Fitting a nanobody to a mixed surface on a Paenibacillus recombinase

A surface that mixes oily and charged side chains makes two demands on a binder. The nonpolar groups need close-fitting cover from water, while any charge covered along with them needs a new polar partner. The site in this story, on a recombinase family protein from Paenibacillus, posed that problem, with phenylalanine, methionine and isoleucine lying beside glutamate, lysine and serine.

The target sequence, which may be one domain of the protein, was: MKAMAILRDSSFESAEEQRLSITSFAQSENIKVAYWHQIFEDNYAGIYDKLPKLDAVIVTKVSRISKEVKMLDEFKKTLYKNGVKLISMFS

The starting binder was a 119-residue nanobody: DVQLVESGGGLVQAGGSLRLSCAASGFTFSDYSMYWGRQAPGKGREWVSGITPDGSDTAYAKSVKGRFTISRDNAKNTLYLQMNNLKPEDTALYYCARFSRDEGYRFYWGQGTQVTVSS

The two are predicted to dock like this:
């Protein structure tokens, strides 16, 4: 199973804490994290081009992708169209 | 119904030890990787440790490696966390979890057990 991890700094969980949690979870599940993308200033460049090569996207929380319901829904639909699962560890 | 019930938390002095248990029911325990997570006051939940279905491989968060030991007893449907050399920063609500690929790639979390480490 091949995944991308998406990170976004938060006052409750730093991007480094997110990276460590995802790395440890992925090792336990034999998931290869082939790509790491940290979102700065809502920059999603480079995520969508990789989706056809992936089985999953991993986040610690869905809010790492977006807090906007519309944006999050569109992202989930795009994953579904590409056969990519969304794994959210804590919500 | 999947149920995960944590126990063994309490108040302990820094440098002390506790052993947490997680009783599992409603699924075939031996088929699943199991995890511990924790949530400290004012912080988000963090991943602590994981163990493979047969117990052959384990993983730990950097902050607990060398101090905590995850284990499982598949005959008793029970997950354990042995916590040694506890520090005040280990104070948290500790949760066990199951991850399932077959049920929508979802984590199932228990209700947690409180660990409080005093100086």
């Amino acid at each position: 199973m091949k995944a991308m991890a998406i990170l976004r700094d938060s006052s409750f969980e730093s991007a480094e804490e997110q990276r460590l949690s995802i790395t440890s979870f992925a090792q336990s599940e034999n998931i290869k994290v082939a790509y790491w993308h940290q979102i700065f200033e809502d920059n999603y460049a480079g995520i969508y081009d990789k989706l056809p090569k992936l089985d999953a996207v991993i986040v610690t929380k869905v809010s790492r992708i977006s807090k906007e319901v519309k944006m999050l829904d569109e992202f989930k639909k795009t994953l579904y169209k590409n056969g990519v699962k969304l794994i959210s560890m804590f919500s | 119904d999947v149920q995960l019930v944590e126990s063994g938390g309490g108040l302990v002095q820094a440098g002390g030890s506790l052993r947490l248990s997680c009783a599992a029911s409603g699924f075939t325990f031996s088929d699943y990787s199991m995890y511990w997570g924790r949530q400290a006051p004012g912080k988000g939940r963090e991943w602590v440790s994981g163990i493979t279905p047969d117990g052959s491989d384990t993983a730990y968060a950097k902050s607990v490696k060398g101090r905590f030991t995850i284990s499982r007893d598949n005959a008793k449907n029970t997950l354990y966390l042995q916590m040694n050399n506890l520090k005040p920063e280990d104070t948290a609500l500790y949760y066990c979890a199951r991850f399932s690929r077959d049920e929508g790639y979802r984590f199932y979390w228990g209700q947690g057990t409180q660990v409080t480490v005093s100086s």

Every structure and every effect on binding described here was computed, and none was measured. Residues are numbered sequentially along each chain, without an antibody numbering scheme.

In the starting model, the nanobody used both its variable loops, the CDRs, and its framework. From CDR3, F99 and F107 lay against the target's F25, Y105 rested on the target's M1, K85 and I87, and R101 paired with the target's E29. Y35 in CDR1 also reached the target's F25 and E29. The framework residues R45, W47 and W109 together covered the target's S21, S24, M89 and F90. A script chose the substitutions, and each trial applied them to the best design so far, called the working design.

Trial 1 combined S33N and Y35I in CDR1 with R101S in CDR3. S33 had only grazed the target's S28 and E29, while Y35 had leaned on the target's F25 and S28 and hydrogen bonded to E29. R101 had held that same glutamate through a salt bridge and a hydrogen bond to its backbone. The binder bearing these substitutions was predicted to underperform the working design by a wide margin. It could not be placed reliably on the target, so there were no new contacts to inspect. Taking partners away from E29 was a plausible cause, although the substitutions could not be judged separately.

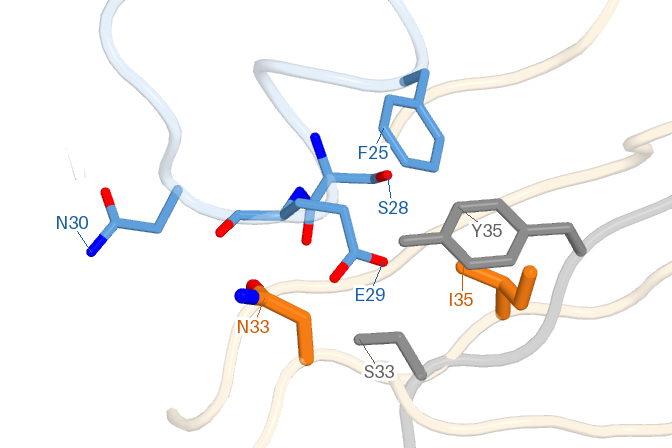
S33N and Y35I beside the target's F25, S28, E29 and N30, with old side chains in gray, new ones in orange and target residues in blue. Only one of the repeated predictions is pictured each time, with dashes for its possible hydrogen bonds; the text goes by what most predictions agree on, which may be fewer bonds.

Trial 2 made Y105W in CDR3, where the tyrosine had lain across the target's M1, K85 and I87. The variant's modelled interaction kept about the strength of the working design, and the tyrosine stayed. Tryptophan covered the same residues and also reached the target's A56, while a backbone hydrogen bond appeared between the binder's G44 and the target's F12. The patch apparently had room for a larger ring, though the added contacts brought no clear benefit.

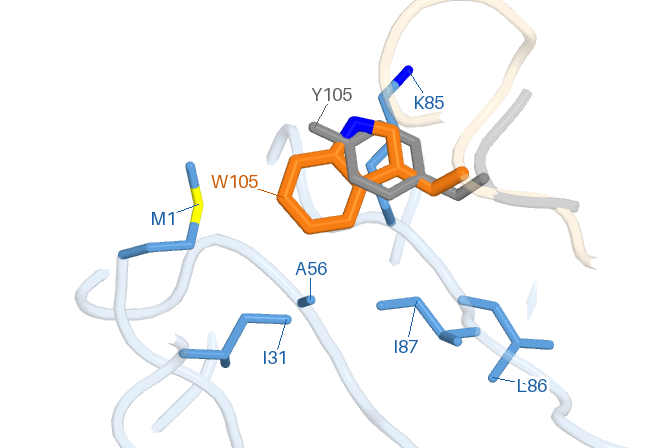
Y105W with the target's M1, A56, K85 and I87.

Trial 3 made Y35W in CDR1, replacing the tyrosine that sat against the target's F25 and S28 and hydrogen bonded to E29. This substitution decreased the binder's predicted affinity and was dropped. Tryptophan touched F25, S28 and E29 but made no hydrogen bond to the glutamate, and the binder's R101 lost its salt bridge there too. The bulkier ring may have crowded the polar arrangement around E29.

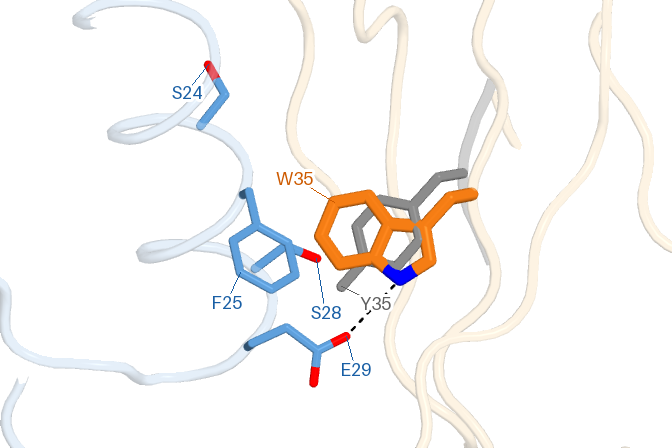
Y35W with the target's S24, F25, S28 and E29.

Trial 4 brought together Y35T in CDR1, A59Y in CDR2 and F99R in CDR3. On the target, Y35 had engaged F25, S28 and E29, A59 had just brushed S24, and F99 had nestled against F25, E29 and I87. The computed result was a large regression from the working design, and no dependable binding orientation emerged. F99R was a reasonable suspect because it put a charge where a ring had met largely nonpolar surface, but either of the other substitutions could have contributed.

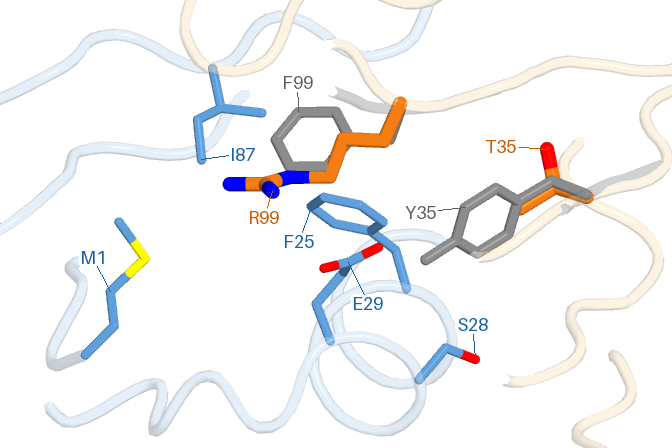
F99R and Y35T, with the variant laid onto the earlier design's pose, near the target's F25, S28, E29 and I87.

Trial 5 made D57S in CDR2, at an aspartate with no lasting contact with the target. The change was predicted to help binding, and it entered the working design. Serine made no lasting contact either, so direct interactions at this position did not explain the gain. One possibility was that removing a negative charge eased longer-range repulsion from the target's E29.

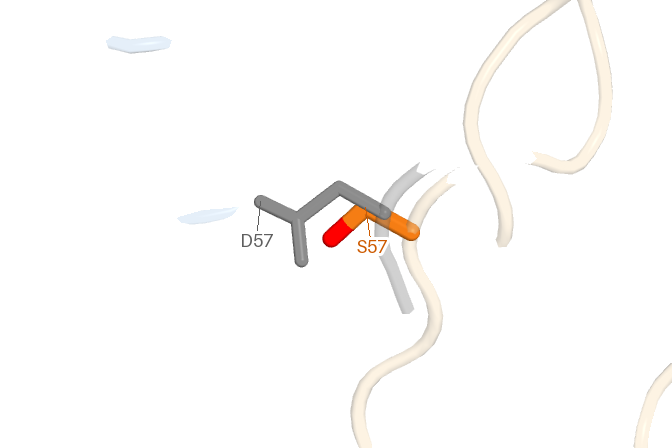
D57S in CDR2, with no target residue close enough to be drawn.

Trial 6 combined S33G and Y35E in CDR1 with R101K in CDR3. In the working design, S33, Y35 and R101 all hydrogen bonded to the target's E29, with R101 adding its salt bridge and Y35 resting on the target's F25, S28 and E29. The binder bearing this set fell far short of the working design in the predictions and had no convincing placement. Lysine kept the positive charge, but it lacks arginine's broad array of hydrogen bond donors, and the new glutamate may have repelled E29. Glycine could also have loosened the loop, and the trial did not separate these effects.

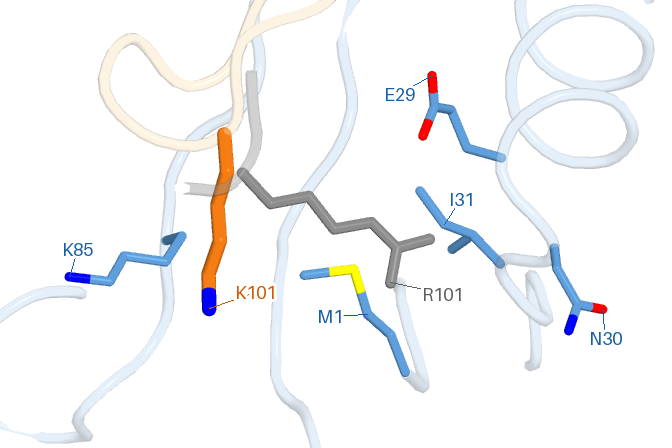
R101K, with the variant laid onto the earlier design's pose, near the target's M1, E29, N30, I31 and K85.

Trial 7 made D54R, reversing the charge of a CDR2 residue that had no regular partner on the target. The predicted interaction was about as strong as that of the working design, so D54 remained. Arginine found no partner either. Read alongside D57S, this suggested that simply making the binder more positive was not enough, and that any effect of charge depended on its location.

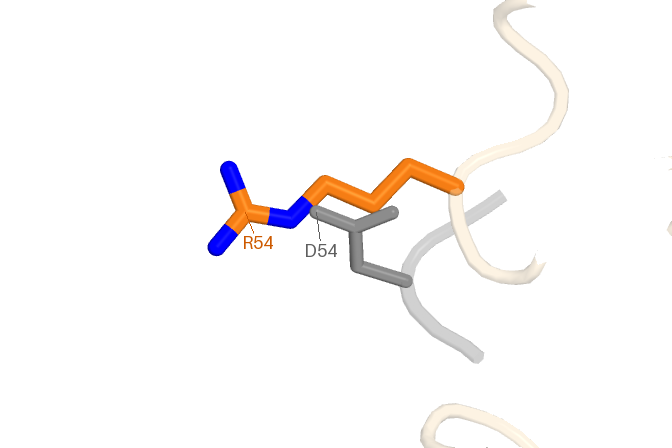
D54R in CDR2, with no target residue near enough to appear.

Trial 8 made F99L in CDR3, at the ring that met the target's F25, E29 and I87. This single substitution sharply decreased the binder's expected affinity, and the modelling gave no trustworthy complex. Leucine is hydrophobic, but it is smaller than phenylalanine and has no flat aromatic face. Position 99 therefore seemed to need the size and shape of the ring, perhaps to fit against F25 on the target's helix while also reaching I87 on its strand.

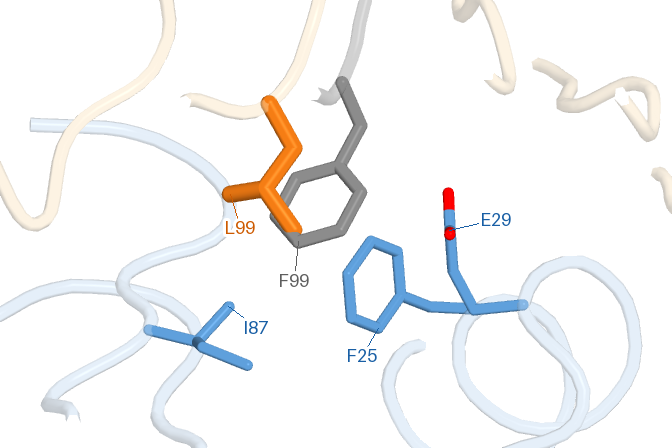
F99L with the target's F25, E29 and I87.

Trial 9 made S33Y in CDR1, where serine had hydrogen bonded to the target's E29. The prediction was a step back from the working design, and serine was retained. Tyrosine lay against the target's S28 and E29, but the hydrogen bond was gone. Both side chains carry a hydroxyl, yet tyrosine holds it much farther from the backbone, probably too far to serve the same partner.

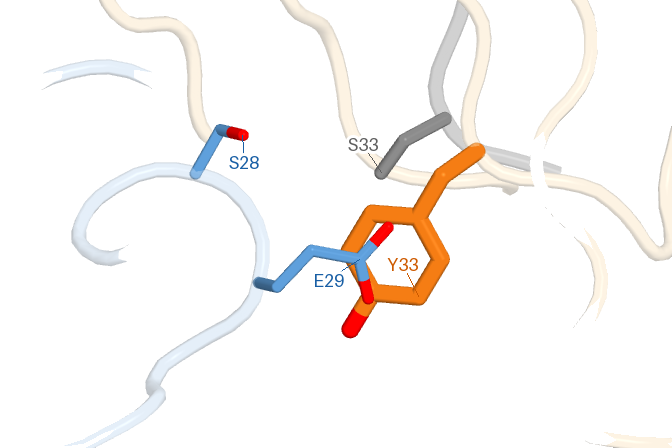
S33Y with the target's S28 and E29.

Trial 10 combined Y35S in CDR1, T52S in CDR2 and D102S in CDR3. Y35 had covered the target's F25, S28 and E29 and hydrogen bonded to the glutamate, T52 had skimmed the target's S28, and D102 had made no consistent contact. Together the changes helped predicted binding, and all were carried forward. None of the new serines held on to the target, but the binder's W47 and A59 now settled against the target's S28. Smaller side chains may have let this face seat more closely, and losing the aspartate may have reduced repulsion. No one substitution could take the credit, but the well-connected Y35 had proved dispensable in this combination.

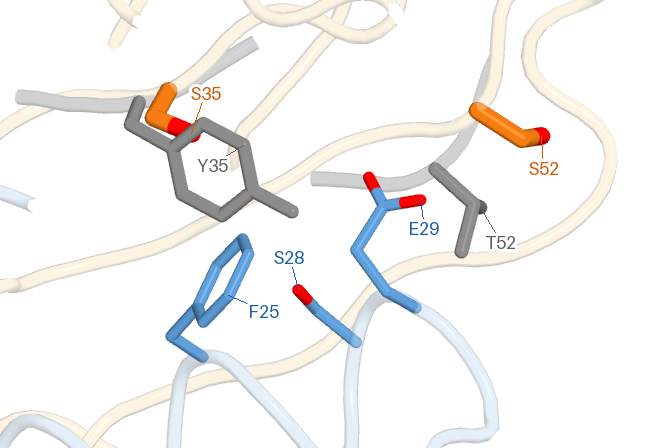
Y35S and T52S with the target's F25, S28 and E29.

Trial 11 made Y105R in CDR3, exchanging the ring that rested on the target's M1, K85 and I87. The binder bearing arginine was predicted to do far worse than the working design, and its position on the target was unresolved. A positive charge would probably be unwelcome beside K85, and a flexible, polar side chain would offer poorer cover for the methionine and isoleucine.

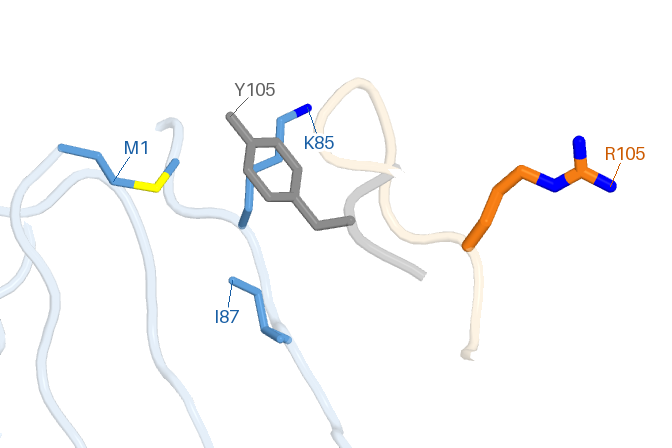
Y105R, with the variant laid onto the earlier design's pose, near the target's M1, K85 and I87.

Trial 12 joined S57V in CDR2 with G104Q and Y105F in CDR3. S57 had no stable contact, G104 had lightly touched the target's L86, and Y105 had covered the target's M1, K85 and I87. The variant's computed interaction lost strength against the working design, and it was set aside. Phenylalanine kept the tyrosine's contacts, valine grazed the target's S28, and glutamine found no steady partner. Elsewhere, a salt bridge between the binder's K43 and the target's E17 disappeared. The cost might have come from that loss, from the missing hydroxyls or from giving up glycine's flexibility, so phenylalanine alone could not be blamed.

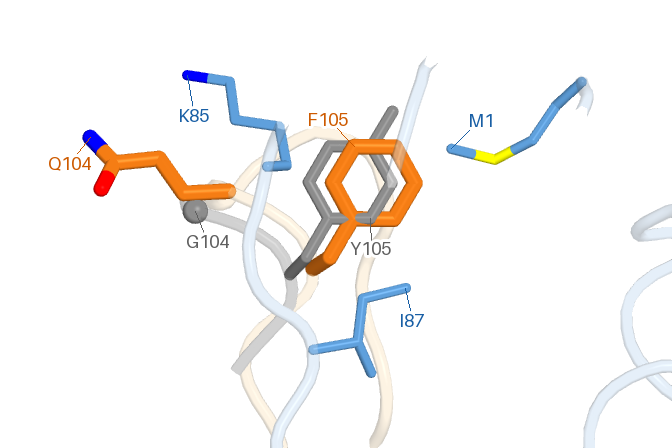
Y105F and G104Q with the target's M1, K85 and I87.

Trial 13 made Y105I, again at the tyrosine lying over the target's M1, K85 and I87. The substitution greatly lowered the binder's modelled affinity and left no reliable bound structure. Isoleucine added no charge, so the likelier problem was shape. A short, branched side chain probably could not span the surface that tyrosine, tryptophan and phenylalanine had each covered.

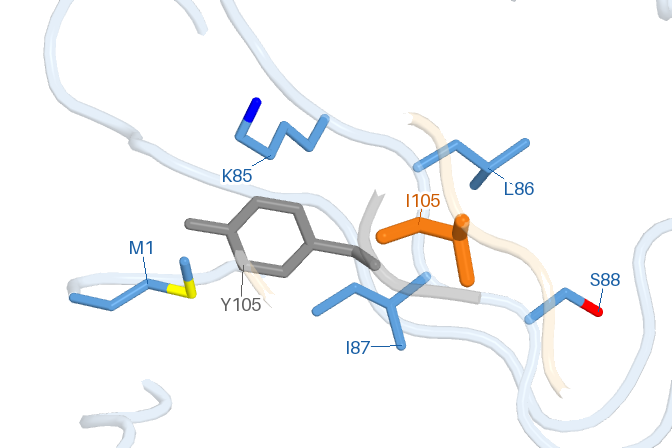
Y105I with the target's M1, K85, L86, I87 and S88.

Trial 14 made Y105E, putting an acid in place of the same ring on the target's M1, K85 and I87. The predicted outcome was a steep decline from the working design, with no credible placement of the binder. Glutamate could in principle have paired with K85. However, the tyrosine's contact there had been one of packing, and a lysine offers a long hydrocarbon stem as well as a charged tip. The patch appeared to favor a broad ring over a charge of either sign.

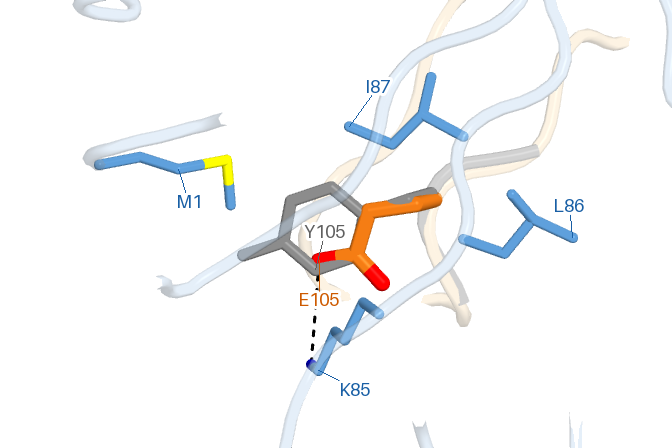
Y105E with the target's M1, K85, L86 and I87.

Trial 15 made F29V in the binder's CDR1, at a phenylalanine that had no sustained contact with the target. The change was computed to help binding and became part of the working design. Valine did not engage the target either, but the binder's W47 gained a contact with the target's F90. A phenylalanine at this point in a nanobody commonly faces inward and supports CDR1, so shrinking it may have adjusted the loop and the way the binder sat.

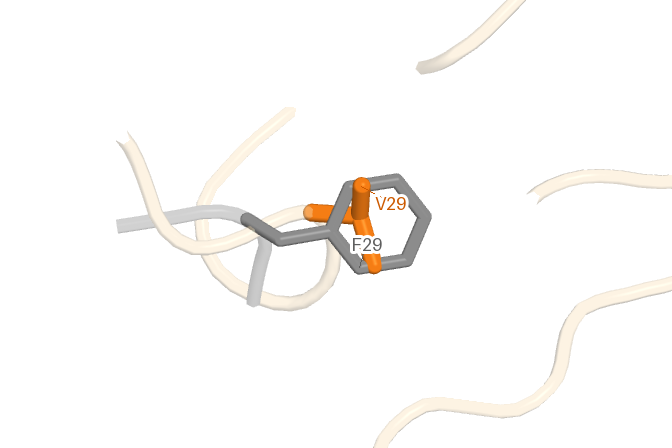
F29V in CDR1, with no target residue within drawing distance.

Trial 16 made F107N in CDR3, where the ring had pressed against the target's F25 and M89. The binder bearing asparagine heavily underperformed the working design in the predictions, and no well-defined complex was obtained. A small polar amide was probably a poor replacement against these nonpolar side chains, since it would cover less surface and be costly to withdraw from water.

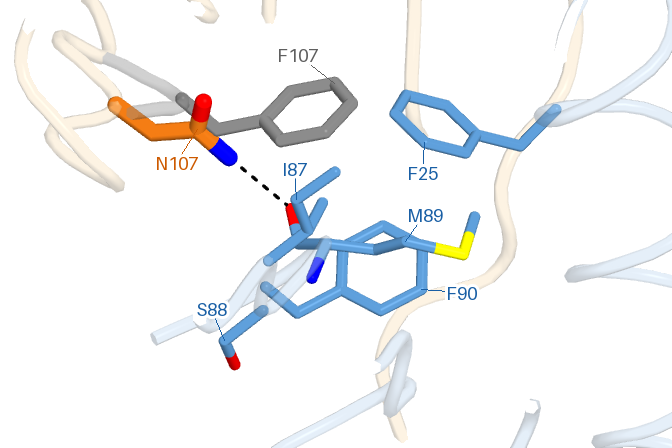
F107N with the target's F25, I87, S88, M89 and F90.

Trial 17 combined P53A and S57D in CDR2 with S102D in CDR3. None of the old residues had been in regular contact with the target. The variant's predicted interaction was much weaker than that of the working design, and it was discarded. The new residues also stayed off the target, so contacts offered no explanation. Restoring the aspartates removed in trials 5 and 10 fitted the idea that negative charge was unfavorable at those positions, but losing the proline could also have relaxed CDR2.

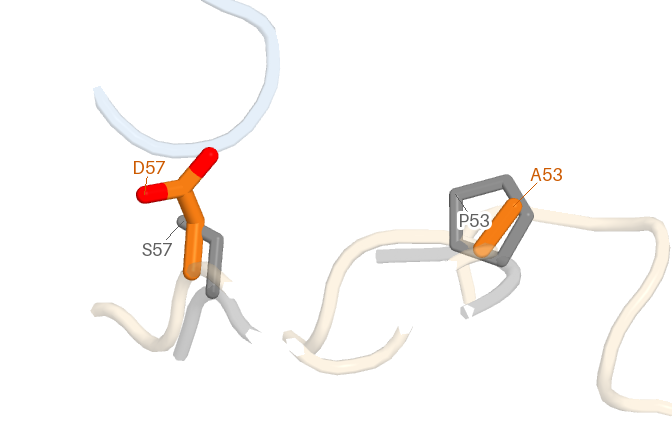
S57D and P53A in CDR2, with no target residue close enough to be shown.

Trial 18 made S56G in CDR2, at a serine with no persistent target contact. The change was roughly neutral for predicted binding, and serine stayed. Glycine made no such contact either, which suggested that this side chain contributed little.

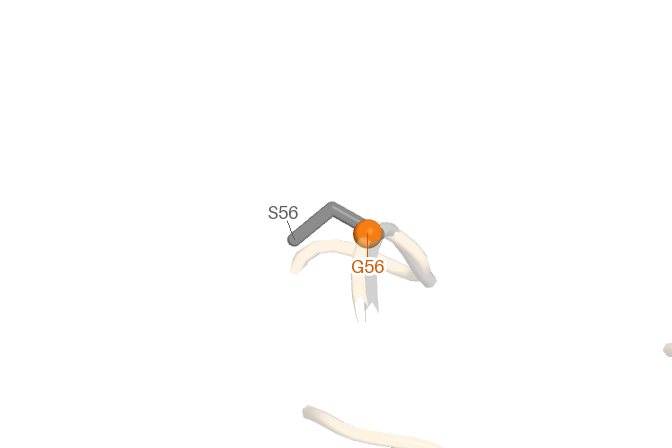
S56G in CDR2, with no target residue near enough to be drawn.

The best design overall was the one from trial 15, carrying F29V, Y35S, T52S, D57S and D102S: DVQLVESGGGLVQAGGSLRLSCAASGFTVSDYSMSWGRQAPGKGREWVSGISPDGSSTAYAKSVKGRFTISRDNAKNTLYLQMNNLKPEDTALYYCARFSRSEGYRFYWGQGTQVTVSS

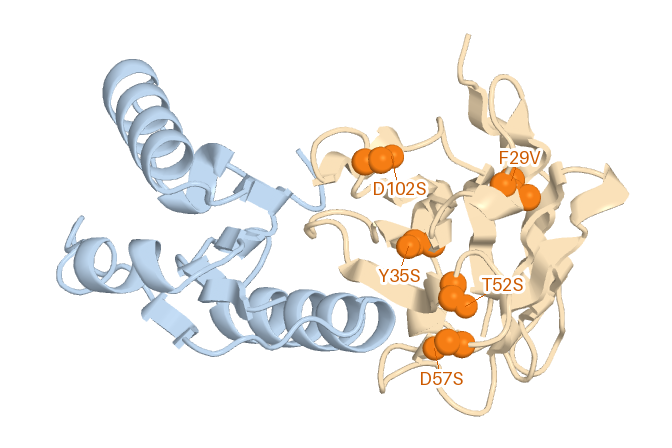
The whole final complex, with the target in pale blue, the binder in pale orange and the side chains that differ from the start as orange spheres.

This design was predicted to bind far better than the starting nanobody, although confidence in its modelled interface was only moderate. None of its substituted residues made steady contact with the target. The gains therefore seemed to come indirectly, through the surroundings of an interface that was largely present from the start.

For this target, the predictions favored aromatic side chains in CDR3: phenylalanine at 99 against the target's F25 and I87, phenylalanine at 107 against its F25 and M89, and tyrosine or tryptophan at 105 over its M1, K85 and I87. They also favored polar partners for the target's E29, supplied by the binder's short S33 and positively charged R101, though R101 was never changed alone. The framework carried much of the rest. Its W47 spread across the target's S21, S24, F25, S28, M89 and F90, its R45 and W109 met the target's F90, and W109 hydrogen bonded to the backbone of M89. The binder's K43 formed a salt bridge with the target's E17, and its G44 made a backbone hydrogen bond with the target's F12. No trial tested replacements for these framework residues.

Around that core, the predictions favored valine at binder position 29, serine at 57, and serines at 35, 52 and 102 taken as a group. They argued against trading the CDR3 contact rings for aliphatic, small polar or charged side chains, against tyrosine at 33 or tryptophan at 35, and against aspartate at 57 and possibly at 102.